Engineer: The target is the bacterial AroM protein: MKKKIGAITIGQSPRTDVVPEIKAVVGNNIEILEAGALDGLTKDEIDRFIIEKDDYILVSKLRDGSSVKFAERNILERLQKCIYELEDNGAEIIVFICTGCFPDVFKSRKLLIYPQKILHSVVPKISNNKIGIFTPVKDQIKQCYEKWSESGKHIEVVSASPYGDIDKIREAAFSMKEKDVDIIVMDCIGYNMKMKVMVREITGKPVILPRTLVGRIVAEMFD

The starting minibinder is: SKRPLTPAEEDEDLEDFVAMAHQLWDLRARGGTAAEFRRAFNNPAAKHGGDSRPYRKLYSRYLN

Computed backbone of the complex, before any changes:
């Protein structure tokens, strides 16, 4: 009988742009159950969310393919409901398919796997000097510096949306090349393998892609 | 009340923040003084009323 894991998006499920690449790494012996914090909401309802000065900003793709920006604070209660739903449907662990920093407020009977915690623990131990970060939007650049500054490493941040024109990723990769980093993190679950390959080819640097890293961690736990 | 920044002012505020972040890293690497750390934090806050208080908290042990 297949093991079941839960995958929570901060956006709308199913993430047909994300989960297939995770599934390819995890393999066929694991069933991935999905839930989304914005399930059942329209873009107009989401666009009415208020972002306050110090809010942690999240970016996600909706089911209709459009992109939205909102505060993490707007969805914390909805994320908790997603956790309960996934538990009730038999998830053995629950993975956030998001690299956001979440407060320690969630309740679960299952392990909650946060890609941000994994990246933050691993990447600074790999880097010898400078870490390059891709973040989706300009508004997230300051929070990236705050997020990664605990590492004690020099951080270089560029912005390019994984949900927009691929030429923006190419432009950001050329900018990152000039910063002489030794490892790059594409710090959003929305970045895909095509973008990873492009950034690696342009910069000549190792690139960590969170969605496939999550898949490898899950595969390690259950294979 | 605070007025919204223009797009050009937002870009300058971000550039000032990034410069501060890189300066703080350099100070940490070479063992900068508390006075040097405090000066680094003052630059972006002075131009456009930008708020570096959360970032300052991350460096609190260097400010003593």
């Amino acid at each position: 009988m297949k093991k079941k894991i839960g995958a929570i998006t901060i956006g709308q499920s199913p993430r047909t742009d994300v989960v297939p690449e995770i599934k390819a790494v995890v393999g066929n012996n694991i069933e991935i159950l999905e839930a989304g914090a914005l399930d059942g909401l329209t873009k107009d309802e989401i666009d009415r969310f208020i972002i306050e000065k110090d809010d942690y900003i999240l970016v996600s793709k909706l089911r209709d393919g459009s992109s939205v920006k909102f505060a993490e604070r707007n969805i914390l209660e909805r994320l908790q409901k997603c956790i309960y739903e996934l538990e009730d449907n038999g998830a053995e662990i629950i993975v956030f398919i998001c690299t956001g920093c979440f407060p320690d407020v969630f309740k679960s009977r299952k392990l909650l796997i946060y890609p941000q915690k994994i990246l933050h623990s691993v990447v600074p131990k790999i880097s010898n000097n400078k870490i390059g970060i891709f973040t989706p939007v300009k508004d997230q650049i300051k929070q990236c510096y705050e997020k990664w500054s605990e590492s004690g490493k020099h951080i270089e941040v560029v912005s390019a949306s994984p949900y927009g024109d691929i030429d923006k990723i190419r432009e950001a990769a050329f900018s990152m090349k000039e910063k002489d980093v030794d490892i790059i993190v594409m710090d959003c679950i929305g970045y895909n393998m095509k973008m990873k390959v492009m950034v690696r080819e342009i910069t000549g640097k190792p690139v960590i892609l969170p969605r496939t890293l999550v898949g490898r961690i899950v595969a390690e736990m259950f294979d | 009340s605070k007025r919204p920044l223009t797009p050009a002012e937002e870009d300058e505020d971000l550039e000032d923040f990034v410069a501060m972040a890189h300066q703080l890293w350099d100070l940490r690497a070479r063992g900068g003084t508390a006075a040097e750390f405090r000066r680094a934090f003052n630059n972006p806050a002075a131009k456009h009323g930008g708020d570096s208080r959360p970032y300052r908290k991350l460096y609190s042990r260097y400010l003593n």

Analyst: All structures and binding effects here are computed estimates that experiments would need to confirm.

Engineer: Is the binder's Y55N mutant stronger or weaker than the starting design?

Analyst: Neither, it is predicted to be about on par. In helix 3, Y55 lies against target Y145, E146 and S149 and hydrogen bonds to S149. Asparagine makes only a backbone hydrogen bond with E146. Helix 1 gains some contacts and loses others, so the changes may balance. The start remains the incumbent, the design to beat.

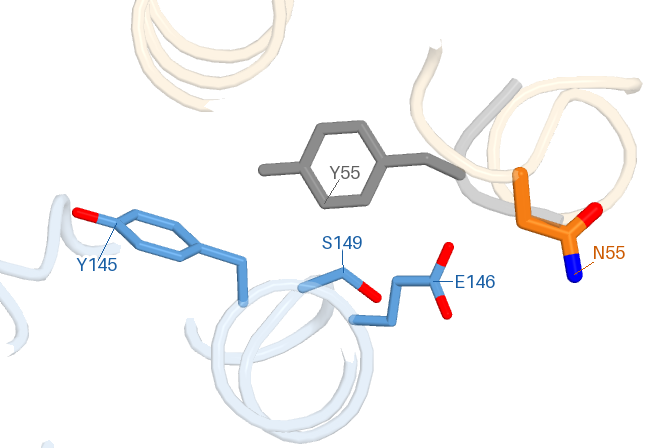
Y55N, with the old side chain gray, the new one orange, and target Y145, E146 and S149 blue. Throughout, dashed lines are the polar contacts of just the one model drawn; the text goes by what most predictions agree on, which may be fewer bonds.

Engineer: How does P44Y alter the way the binder recognises the target?

Analyst: Predicted recognition improves. The proline in helix 2 has no lasting contact, whereas tyrosine hydrogen bonds to target K142, probably helped by its longer reach and polar tip. P44Y is carried forward.

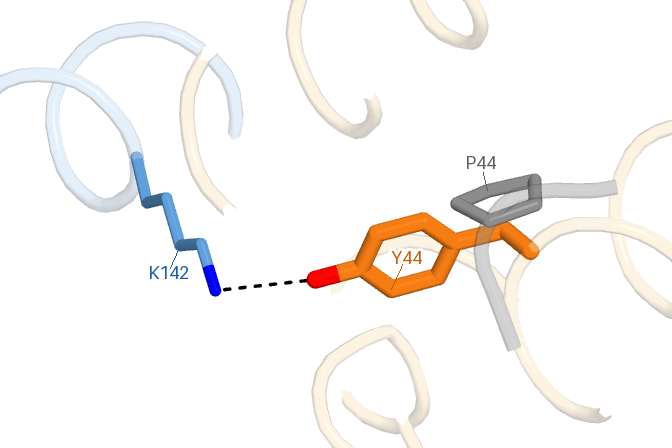
P44Y beside target K142.

Engineer: If a mutant adding W25E were built, would it beat the incumbent?

Analyst: Most likely, yes, by the predictions. The helix 1 tryptophan rests on target K153 and H154. Glutamate still touches H154 and hydrogen bonds to both it and the backbone of target I155, which binder H22 now also reaches. This target strand seems to favor polar partners over bulk. W25E joins the incumbent.

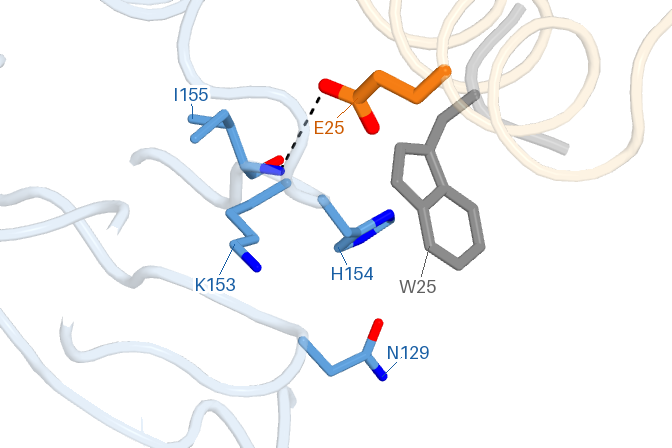
W25E with target N129, K153, H154 and I155.

Engineer: What does D11P do to binding?

Analyst: Nothing notable; computed binding holds steady. Helix 1 gives up the salt bridge from D11 to target K138, and binder L14 leaves that lysine too. The binder shifts, bringing its R28 against target G152 and the K153 backbone, which may compensate. D11 stays.

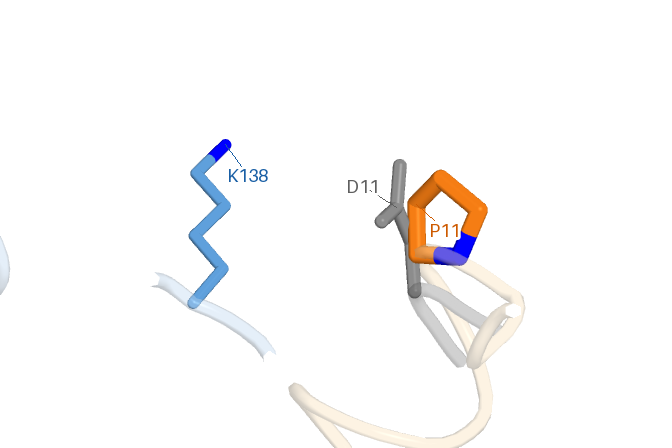
D11P near target K138.

Engineer: Do S52R and Y55H together make a stronger or weaker binder?

Analyst: Neither, the mutant is expected to match the incumbent. Loop position 52 has no stable contact before or after. Like the tyrosine, H55 touches target E146, and it adds a hydrogen bond there and contact with target K142. These additions bring no evident benefit, and neither substitution is kept.

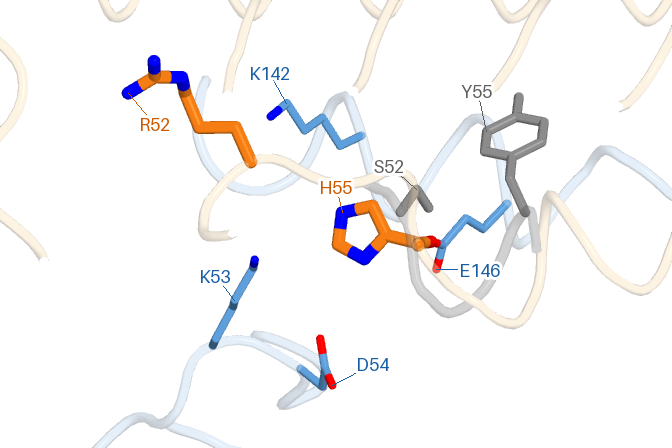
Y55H and S52R with target K53, D54, K142 and E146, the old binder overlaid on the new pose.

Engineer: How does S52T affect recognition?

Analyst: Modelled recognition is unchanged. Threonine, like serine, is small and polar and finds no steady partner on the target. Binder R28 again meets target G152 and the K153 backbone, but the incumbent stands.

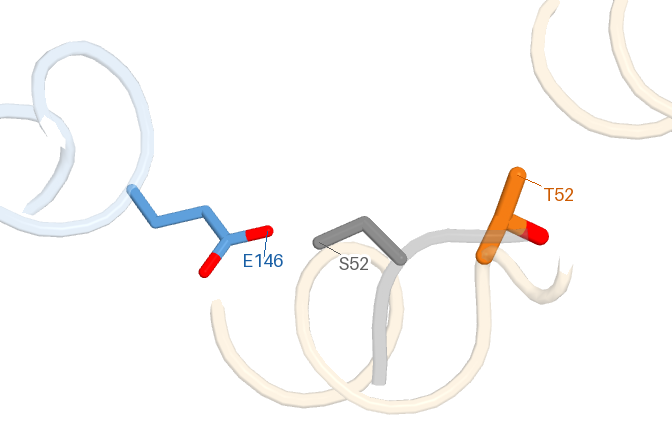
S52T with target E146.

Engineer: Would a mutant with L14P and Y44F outbind the incumbent?

Analyst: Probably not; it is predicted to fall far short. In the incumbent, L14 nestles against target K138 and I141, and Y44 hydrogen bonds to target K142. The mutant cannot be placed reliably, so its contacts are unknown. Proline could distort helix 1, and phenylalanine lacks the hydrogen-bonding hydroxyl, but the blame cannot be assigned to either alone.

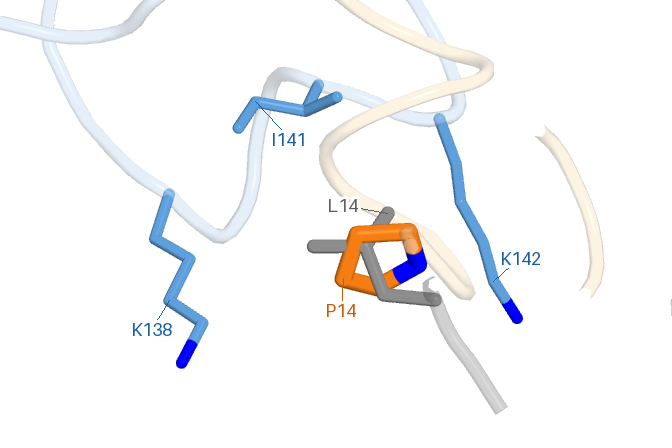
L14P overlaid on the earlier design's pose, with target K138, I141 and K142.

Engineer: What does L14F do to binding?

Analyst: It weakens predicted binding. Phenylalanine still touches target K138 but exchanges I141 for K142. Leucine's branched side chain may fit against the hydrophobic isoleucine better than a broad, flat ring does. The incumbent keeps L14.

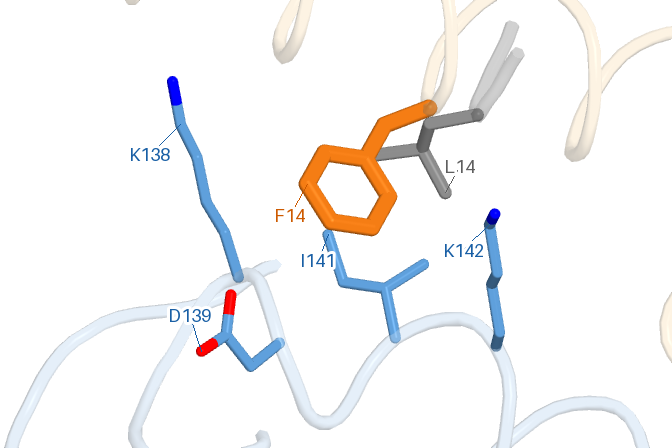
L14F among target K138, D139, I141 and K142.

Engineer: Is the F17Q mutant stronger or weaker than the incumbent?

Analyst: Weaker, according to the prediction. On helix 1, F17 lies against target K142 and Y145, while glutamine only grazes K142. The binder moves, and despite new contacts elsewhere, its D13 and Y44 both lose their bonds to K142. The ring probably provides a nonpolar surface that helps hold this arrangement together, and it stays.

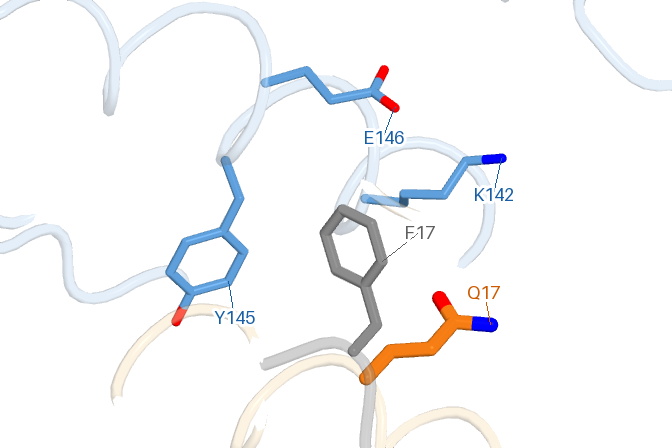
F17Q with target K142, Y145 and E146.

Engineer: How does S52R alone alter recognition?

Analyst: Recognition is expected to stay the same. Arginine, for all its length, engages the target no more steadily than serine. Binder D51 comes near the similarly charged target D54 without apparent cost. S52 is retained.

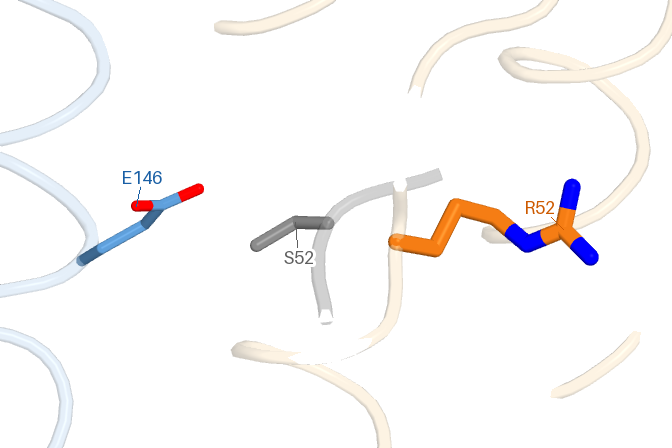
S52R with target E146.

Engineer: Assuming the H22N mutant were built, would it beat the incumbent?

Analyst: Probably not; its computed binding falls short. From helix 1, H22 hydrogen bonds to target Y145 and the I155 backbone and leans on H154. Asparagine holds none of these, and binder E25 loses its own bond to I155. The shorter side chain seems unable to span the target's helix and strand, so H22 remains.

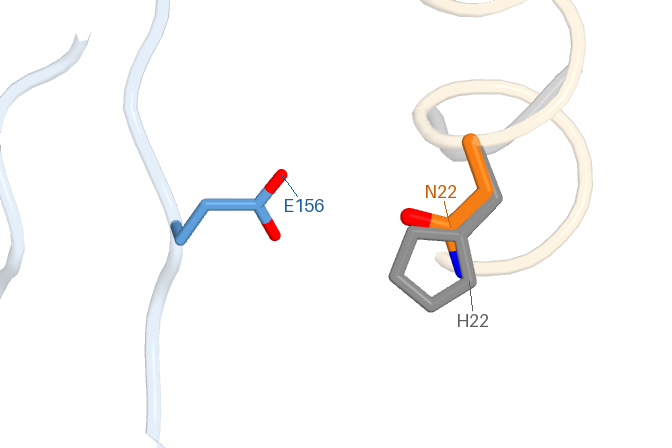
H22N with target E156, the old binder overlaid on the new pose.

Engineer: What do D11Y and Y55A together do to binding?

Analyst: Nothing notable in the predictions. D11's salt bridge with target K138 and Y55's contact with target E146 disappear, and neither replacement finds a lasting partner. Possibly making up for this, binder D51 and R56 form salt bridges with target K53 and D54 respectively, and binder P54 meets target K142. The incumbent is unchanged.

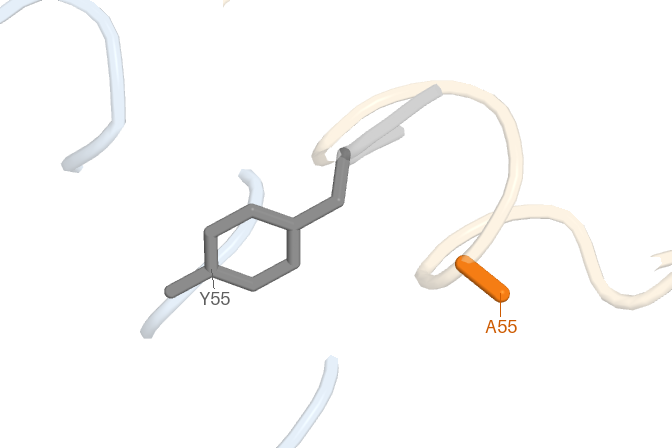
Y55A, with the old binder overlaid on the new pose.

Engineer: Is a mutant with K57E and S60R a stronger or weaker binder?

Analyst: Far stronger, as modelled. Both positions are in helix 3 and previously have no steady contact. R60 still has none, while E57 now touches target E146 despite their like charges. The binder repositions: its R53 forms a salt bridge with E146, and its H22 and R28 settle against target Y145 and G152. The new seating may explain the gain better than the substituted residues' own contacts do, and neither substitution can be credited alone. Both enter the incumbent.

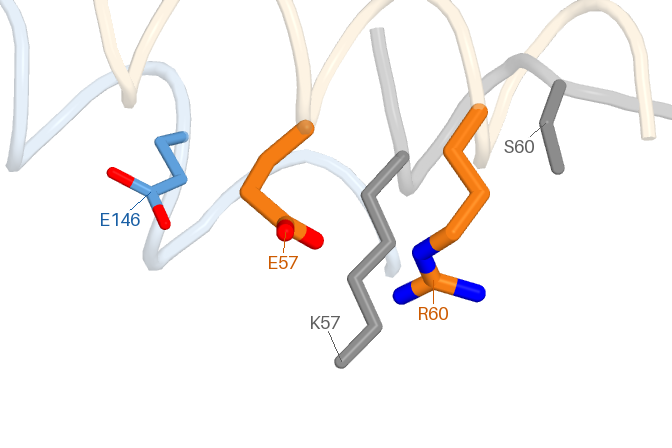
K57E and S60R with target E146, the old binder overlaid on the new pose.

Engineer: How does S52L change recognition?

Analyst: Predicted recognition worsens greatly. In this incumbent, S52 just brushes target D54, and leucine makes no stable contact. Neighbouring binder R53 loses both target D54 and its salt bridge with E146, and binder H22 no longer rests against target Y145. Arginine and threonine are tolerated in the earlier incumbent, so size alone is an unlikely cause. A hydrophobic residue may disturb the loop in this newer pose, though that is uncertain. S52 stays.

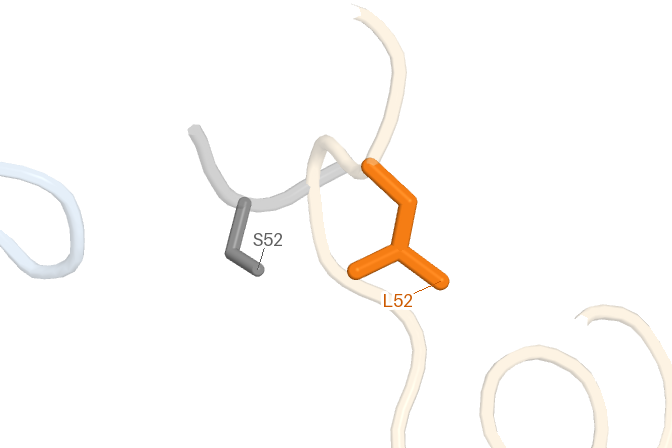
S52L, with the old binder overlaid on the new pose.

Engineer: Would a mutant with E25Q and E57L beat the incumbent?

Analyst: Probably not; they are predicted to be even. Glutamine preserves the hydrogen bonds to target H154 and the I155 backbone, suggesting that position 25 needs no charge. Leucine still touches target E146, without the charge repulsion. Binder H22 gains a hydrogen bond to target E156, while binder R53 loses its salt bridge with E146, so that bridge appears dispensable here. Neither substitution is adopted.

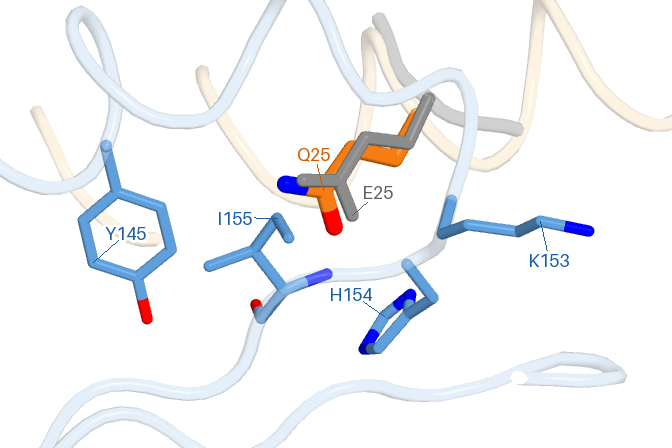
E25Q with target Y145, K153, H154 and I155.

Engineer: Which design is best overall?

Analyst: The one carrying W25E, P44Y, K57E and S60R, with a confidently modelled interface and far better predicted binding than the start: SKRPLTPAEEDEDLEDFVAMAHQLEDLRARGGTAAEFRRAFNNYAAKHGGDSRPYRELYRRYLN

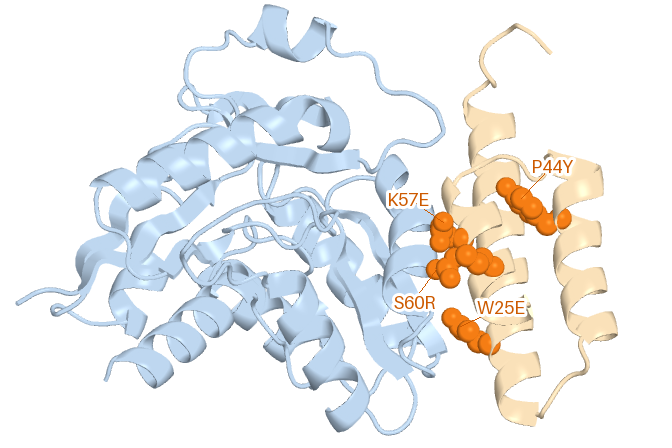
The whole final complex, with the target pale blue, the binder pale orange, and side chains that differ from the start as orange spheres.

Engineer: What does this target want from a binder?

Analyst: The predictions favor an interface carried by binder helix 1. Against the target's helix, that means leucine at 14 for I141 and an aromatic ring at 17 for K142. Toward the target's strand, it means histidine at 22 linking Y145 to I155, and glutamate or probably glutamine at 25 hydrogen bonding to H154 and the I155 backbone.

They also favor tyrosine at binder position 44 to reach target K142, and the E57 and R60 pair in helix 3, although leucine at 57 does as well alongside Q25. Binder positions 11 and 55 appear tolerant. The changes to avoid are phenylalanine at 14, glutamine at 17, asparagine at 22, leucine at 52, and L14P combined with Y44F.